Researcher: The target is a GIY-YIG nuclease family protein from Cytophagales, possibly just one domain: MPCRVGITTDPAKRKSYWESQVIGLKNWKILASYNAKSKALEHEKRYAERYGCKLSLGGVDGKGSWSVYRFEYLRTKPEKKPKS

The starting antibody Fv, with heavy (HC) and light (LC) chains each numbered sequentially, is: VH: QVQLTESGPGLVAPSQSLSITCTVSGFELTSDNVHWVRQPPGKGLEWLVVILRNGNTKYNSALKSRLSISKDNSKSQVFLKMNSLQTDDTAMYYCAREDFSFYWGQGTTLTVSS VL: DIELTQSPATLSVTPGDSVSLSCRASQSILKFLHWYQQKSHESPRLLIKYASFLESGIPSRFSGSGSGTDFTLSINSVETEDFGMYFCQQLFSTRETFGGGTKLEIK

Computed backbone of the complex, before any changes:
Amino acid sequence: MPCRVGITTDPAKRKSYWESQVIGLKNWKILASYNAKSKALEHEKRYAERYGCKLSLGGVDGKGSWSVYRFEYLRTKPEKKPKS
Amino acid sequence: QVQLTESGPGLVAPSQSLSITCTVSGFELTSDNVHWVRQPPGKGLEWLVVILRNGNTKYNSALKSRLSISKDNSKSQVFLKMNSLQTDDTAMYYCAREDFSFYWGQGTTLTVSS
Amino acid sequence: DIELTQSPATLSVTPGDSVSLSCRASQSILKFLHWYQQKSHESPRLLIKYASFLESGIPSRFSGSGSGTDFTLSINSVETEDFGMYFCQQLFSTRETFGGGTKLEIK
């Protein structure tokens, strides 16, 4: 089952975003929180490498604590089909 | 239900090779990582090797020259081989599945004795 | 390789006592640390993931804390079934290592 890992300063908002972007989201977890974004990014990278999860680039600029999250999903929601 | 079962020779003589099989059920070997870990009697745990879901491997650096790991995804089996056994290789040998959690087999005992 | 040093080697306690077990890493491992319990003749049992996350089915008297190099497993009000060995494991490096263990025994 595919997985994603990412960082956020707002876990609840980020979870809602992913619920809107994928089908079958489950096993959402906050793995850790760090005050330094760079530590959260390193955790994200190592977790992705270890478990083959896709990185989740982006997120809202924020101050304070950076949470590292992960989840599993069945598939991303369909993109618009190209005209052909 | 995730299940891992180790099977091996039990008793081997020094200088011979060990071959142990981990048979798994409840998950696909293409989805999760599998580790081998050993424990000498009355002592701590020693990590040996992992085979990642994509087939890449990482070895304990102190043992790398004597170890090899492989898997057969279609048979749900992971194989550990260790060469040049000595008496201090006597231990319980475990395989373990890793996804986000860690699930251990029951282990199989190896005794290396002349 | 990343060395994990557990202390103390042995803790002798009476049921009902609260205890803390230490695991120290030779370099920062962020929160890439798991805690295990192992009873005689059994496989290790995962207690705590990533320094502080309680594994499903583990009693809430177990908790973990720490980040970087210093980590603690706490057991609030030890029960008779808690006696046994406790190990930490780092997953920061793909060449994983375990601590030497702490034996929790009845006084």

Modeller: Every structure and outcome here comes from computational prediction, not from an assay.

Researcher: Is LC Lys31→Leu/Leu91→Tyr an upgrade? Lys31, in CDR-L1, lies against target Ala32 and Tyr34, and Leu91, in CDR-L3, against target Arg50. Their backbones hydrogen-bond to Tyr34 and Arg50.

Modeller: No, it's a large predicted downgrade. No reliable pose emerges, so contacts can't show which change is responsible. The starting design remains the baseline.

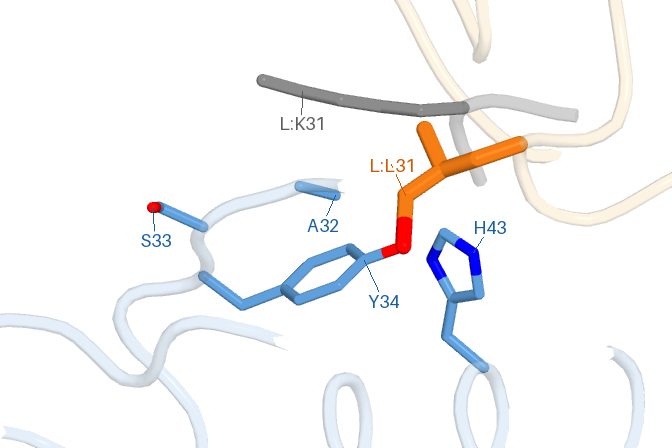
LC Lys31→Leu near target Ala32, Ser33 and Tyr34, with the old side chain gray, the new one orange and target residues blue. Dashes in these pictures mark polar contacts in a single prediction; the description keeps to bonds found in a majority of the models.

Researcher: Which direction does binding move with LC Phe32→Trp/Phe53→Ile? Phe32, in CDR-L1, touches target His43 and Arg46. Phe53, in CDR-L2, covers target Ile30, Leu31 and Ala32.

Modeller: Upward, in the prediction. Trp32 adds target Tyr47 and Arg50, while Ile53 keeps only Leu31. The larger ring plausibly covers more of the target helix, though the changes aren't separated. Both enter the baseline.

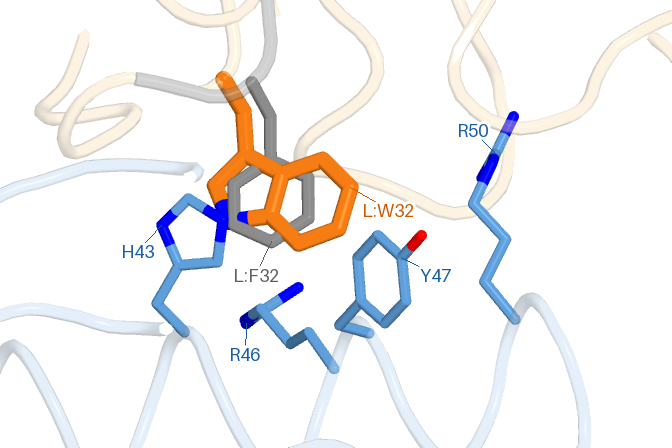
LC Phe32→Trp with target His43, Arg46, Tyr47 and Arg50.

Researcher: Suppose we introduce HC Phe100→Met/LC Leu30→Val. Phe100, in CDR-H3, rests on target Lys29, and Leu30, in CDR-L1, on target Tyr34, Lys39 and Glu42. What happens?

Modeller: Predicted binding falls sharply, and the pose becomes uncertain. Valine may be too short to span Leu30's patch, but either change could be responsible. Neither is kept.

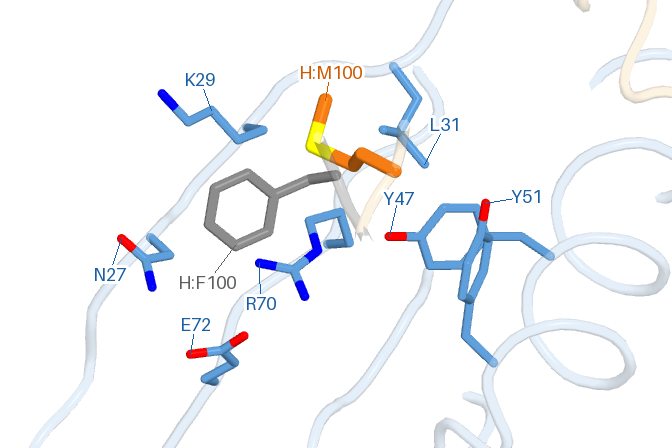
HC Phe100→Met, laid onto the earlier pose, near target Lys29, Leu31 and Tyr47.

Researcher: Should LC Trp32→Tyr/Glu96→Val keep, gain or lose binding? Trp32 spans those four helix residues, and Glu96, in CDR-L3, forms a salt bridge with target Arg50.

Modeller: It's likely to lose a great deal. Tyr32 hydrogen-bonds to the target backbone at His43 and Tyr47 but packs only against His43 and Arg46. Val96 hardly reaches Arg50. This pair can't tell us which loss matters, and the baseline stands.

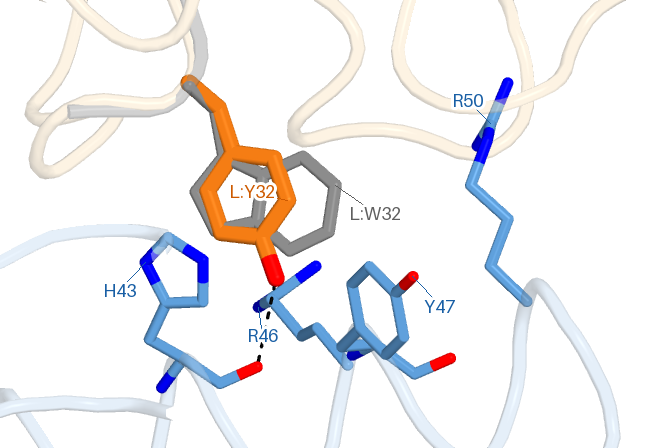
LC Trp32→Tyr with target His43, Arg46, Tyr47 and Arg50.

Researcher: Does HC Asp99→Tyr/Phe100→Tyr/LC Lys31→Tyr improve on the baseline? Asp99, in CDR-H3, bonds through its backbone to target Tyr51, and Phe100 touches target Lys29. Lys31 contacts target Ala32, Ser33 and Tyr34.

Modeller: No, it's a predicted downgrade, so we drop it. The pose shifts: Tyr99 meets target Asn27, Lys29 and Arg70, Tyr100 meets Leu31, and Tyr31 meets Tyr34 and Lys39. The backbone bond to Tyr34 goes, and LC Leu30 and Trp32 lose packing. The new rings seem to gain contacts at the expense of established ones.

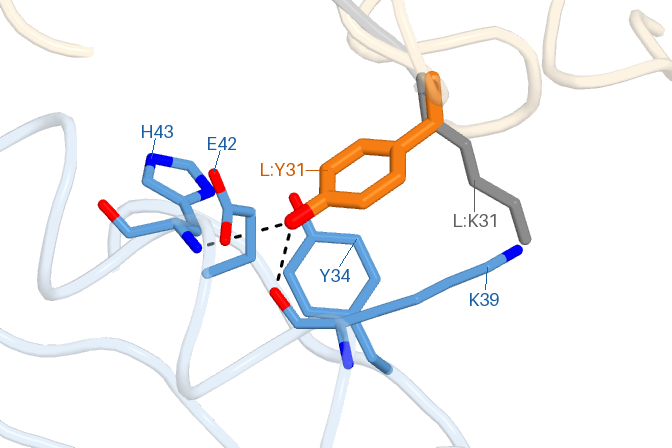
LC Lys31→Tyr, with the old binder laid onto the new pose, near target Tyr34 and Lys39.

Researcher: Where does LC Phe92→Gln take binding? This CDR-L3 residue lies against target Arg46 and hydrogen-bonds to it through its backbone.

Modeller: Steeply downward, by prediction, with no dependable pose. This single change suggests the ring matters, perhaps by giving arginine a flat face to lie on. Phe92 stays.

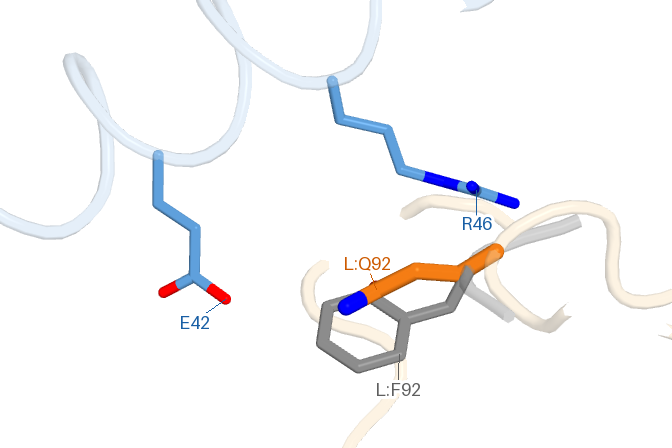
LC Phe92→Gln with target Glu42 and Arg46.

Researcher: What happens with HC Thr57→Glu/Phe100→Asp? Thr57, in CDR-H2, has no lasting target contact, and Phe100 sits against target Lys29.

Modeller: Predicted binding increases. Asp100 forms salt bridges with target Lys29 and Arg70, although LC Trp32 slips off Arg50. An acid plausibly suits this basic patch. Glu57 makes no lasting contact either, but could contribute through overall charge. Both join the baseline.

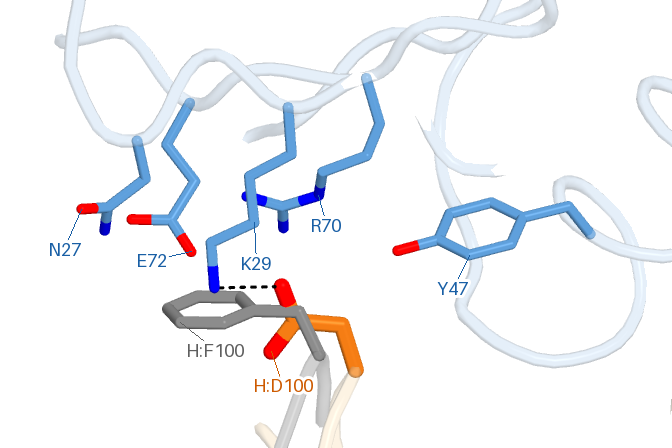
HC Phe100→Asp near target Lys29, Tyr47 and Arg70.

Researcher: Is LC Leu30→Asn/Lys31→Pro/Trp32→Gln expected to keep, gain or lose binding? Together these CDR-L1 residues cover target Ala32 to Tyr34 and the helix from Lys39 to Tyr51.

Modeller: It's expected to lose heavily. Asn30 only grazes target Lys39 and Glu42, Pro31 keeps just Tyr34, and Gln32 just Arg46. Proline has no backbone NH to donate, and the polar replacements cover less surface, so the loop probably loses its grip in several ways. The baseline holds.

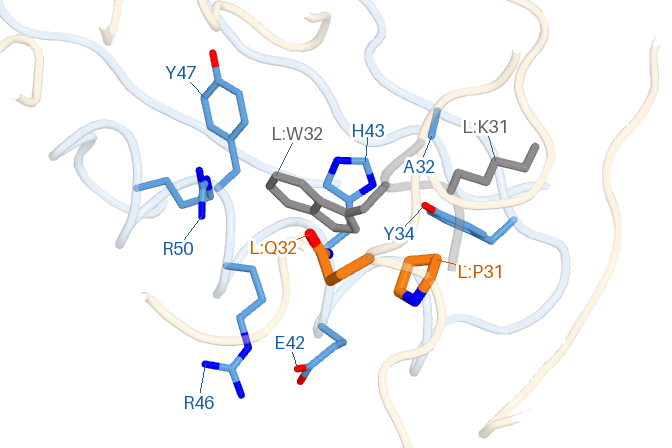
LC Trp32→Gln and Lys31→Pro near target Tyr34, His43, Arg46 and Tyr47.

Researcher: Is HC Asn33→His/Arg53→Tyr/LC Tyr50→Trp an upgrade? Asn33 in CDR-H1 and Arg53 in CDR-H2 bond to the target backbone at Arg50 and Tyr51, respectively. Tyr50, in CDR-L2, touches target Leu31, His43 and Tyr47.

Modeller: Yes, a predicted upgrade, and all three carry forward. His33 packs against target Tyr51, Tyr53 brushes Tyr51 and Gly52, and Trp50 keeps the same partners. LC Leu30 gains target His43 and Trp32 regains Arg50, while HC Asp100 loses its bridge to Arg70. Better ring packing may explain it, but no change can be credited alone.

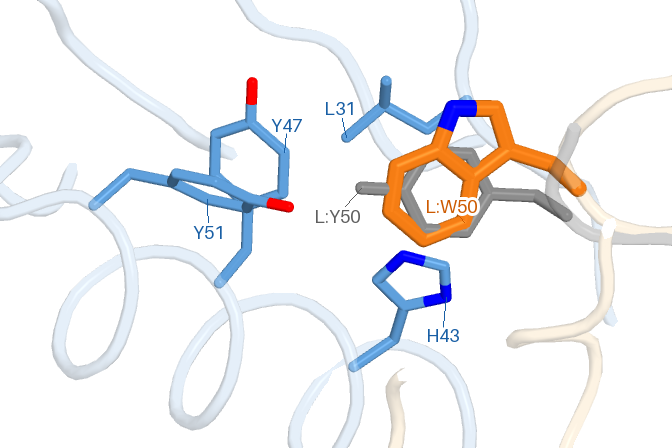
LC Tyr50→Trp with target Leu31, His43, Tyr47 and Tyr51.

Researcher: Which way does binding go with LC Ile53→Val/Leu91→Phe? Ile53 touches target Leu31, and Leu91 touches target Arg50.

Modeller: Nowhere; the prediction stays about flat. Val53 nearly loses Leu31, while Phe91 packs against Arg50 and adds a backbone bond to it. Either both are tolerated or their effects cancel. We keep the baseline.

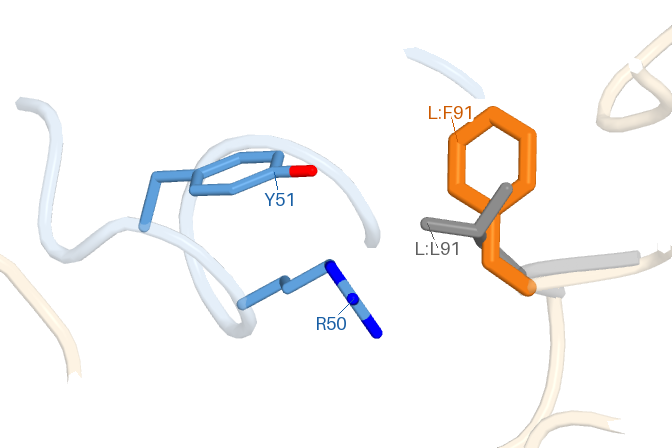
LC Leu91→Phe with target Arg50 and Tyr51.

Researcher: Suppose we make HC Asp100→Tyr/LC Trp32→Ile. Asp100 pairs with target Lys29, and Trp32 covers target His43, Arg46, Tyr47 and Arg50.

Modeller: Predicted binding decreases. Tyr100 lies against target Tyr47 and Tyr51 with no salt bridge, and Ile32 retains only His43. Extra contacts from HC His33 and Tyr53 apparently don't compensate. Neither change stays.

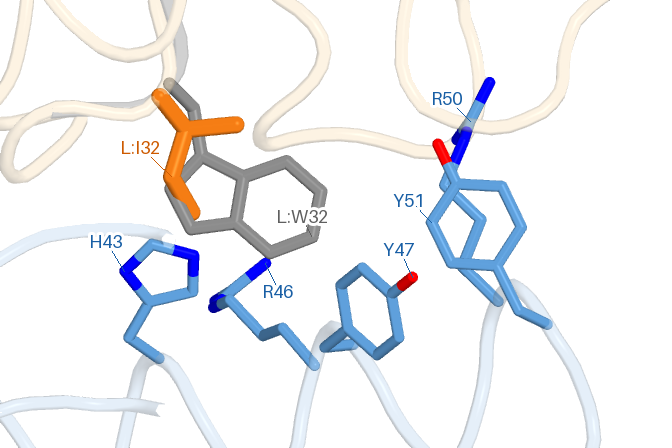
LC Trp32→Ile near target His43, Arg46, Tyr47 and Arg50.

Researcher: Would HC His35→Asn/LC Phe92→Thr keep, gain or lose binding? His35, in CDR-H1, just grazes target Arg50, while Phe92 lies on target Arg46.

Modeller: It's likely to lose binding. Asn35 remains marginal. Thr92 gives up Arg46 and makes a backbone bond to Arg50 instead. As with glutamine here, the missing ring is a plausible cause, though not isolated this time. The baseline is unchanged.

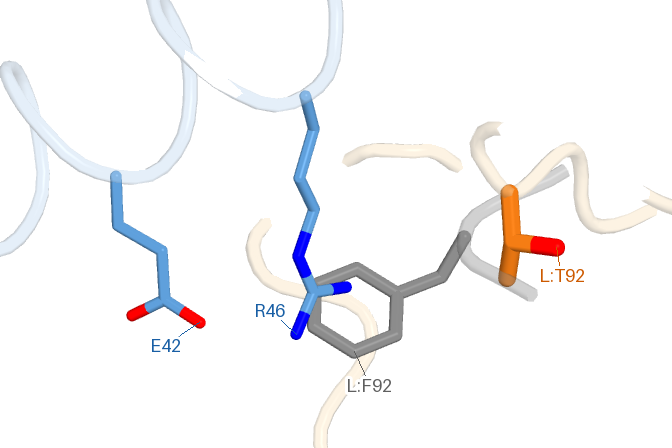
LC Phe92→Thr with target Glu42 and Arg46.

Researcher: Does HC His35→Trp/LC Leu30→Asn beat the baseline? His35 is at the fringe of target Arg50, and Leu30 touches target Tyr34, Lys39, Glu42 and His43.

Modeller: No, it's a severe predicted downgrade, with no trustworthy pose, and is set aside. Tryptophan may crowd the site, or asparagine may fill Leu30's patch poorly. Each variant replacing Leu30 fares badly, but always alongside other changes.

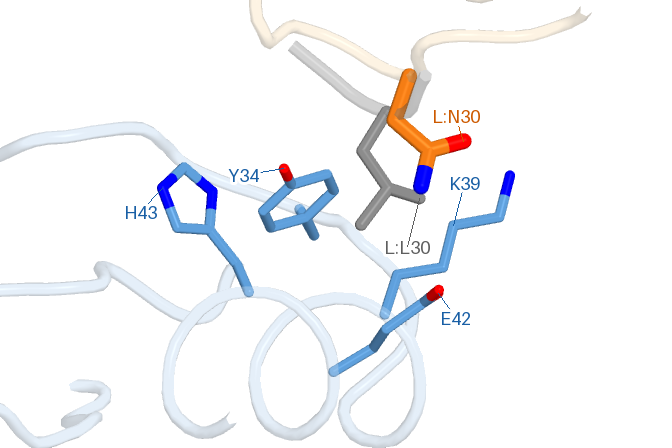
LC Leu30→Asn with target Tyr34, Lys39, Glu42 and His43.

Researcher: Which direction does binding move with LC Glu96→Val alone? Glu96 still has its salt bridge to target Arg50.

Modeller: Upward, according to the model, making this the baseline. Val96 scarcely contacts Arg50, but HC His33 now packs against that residue and bonds to its backbone. HC Asp100 leaves target Lys29 and hydrogen-bonds to Tyr47. HC Glu98 also pairs with Arg50, so a second acid may cost more to bury than it returns. That casts suspicion on Tyr32 in the earlier Val96 variant, although the background differs.

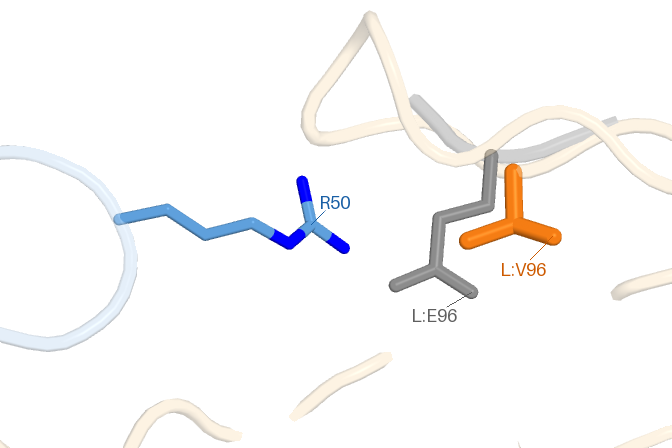
LC Glu96→Val with target Arg50.

Researcher: What happens if we introduce LC Lys31→Arg? Lys31 packs against target Ala32 and Tyr34, bonding to Ser33's backbone and, through its own backbone, to Tyr34.

Modeller: Predicted binding stays about level. Arg31 loses the Ser33 bond but preserves the rest, suggesting either long, basic side chain fits. The baseline keeps lysine.

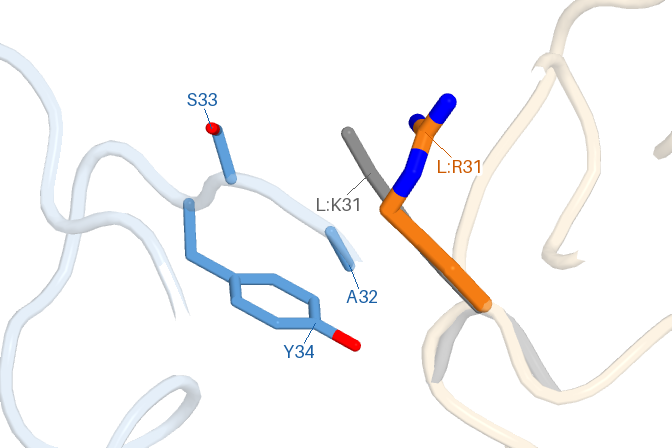
LC Lys31→Arg with target Ala32, Ser33 and Tyr34.

Researcher: Is HC Glu98→Gly/LC Trp32→Asn likely to keep, gain or lose binding? Glu98, in CDR-H3, pairs with target Arg50 and hydrogen-bonds to Tyr51. Trp32 covers target His43, Arg46, Tyr47 and Arg50.

Modeller: Likely to lose a lot, and no credible pose remains. Both the remaining acid at Arg50 and the broad ring disappear, so their shares can't be separated. The baseline stays.

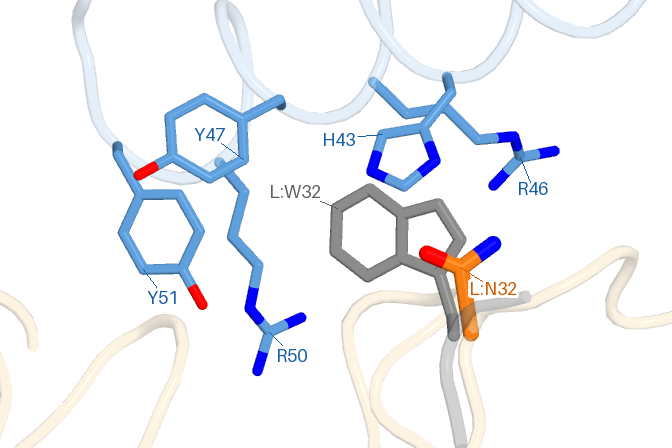
LC Trp32→Asn, laid onto the earlier pose, near target His43, Arg46, Tyr47 and Arg50.

Researcher: Which design is best overall?

Modeller: The one carrying HC Asn33→His/Arg53→Tyr/Thr57→Glu/Phe100→Asp and LC Phe32→Trp/Tyr50→Trp/Phe53→Ile/Glu96→Val. It is predicted to bind far better than the start, with a confidently modelled interface: VH: QVQLTESGPGLVAPSQSLSITCTVSGFELTSDHVHWVRQPPGKGLEWLVVILYNGNEKYNSALKSRLSISKDNSKSQVFLKMNSLQTDDTAMYYCAREDDSFYWGQGTTLTVSS VL: DIELTQSPATLSVTPGDSVSLSCRASQSILKWLHWYQQKSHESPRLLIKWASILESGIPSRFSGSGSGTDFTLSINSVETEDFGMYFCQQLFSTRVTFGGGTKLEIK

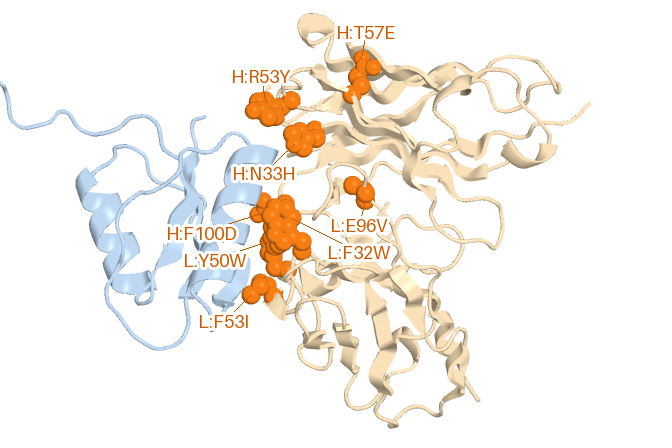
The final complex, with the target pale blue, the binder pale orange and changed side chains as orange spheres.

Researcher: What does this target want from a binder?

Modeller: The predictions favor broad rings against its helix: LC Trp32 across target His43, Arg46, Tyr47 and Arg50, LC Phe92 on Arg46, and LC Trp50 between Leu31 and the helix. HC His33 and Tyr53 meet target Tyr51. Beside target Tyr34, they favor leucine at LC 30 and lysine or arginine at LC 31, with its backbone bond intact.

Acids work best selectively: HC Glu98 at target Arg50, HC Asp100 near Lys29 and Tyr47, but neutral valine at LC 96. Avoid shrinking LC 30 or 32, removing the ring at LC 92, or adding bulk that shifts the pose. Most of these preferences rest on combined changes; only those at LC 92 and 96, and the tolerance for arginine at LC 31, come from single ones.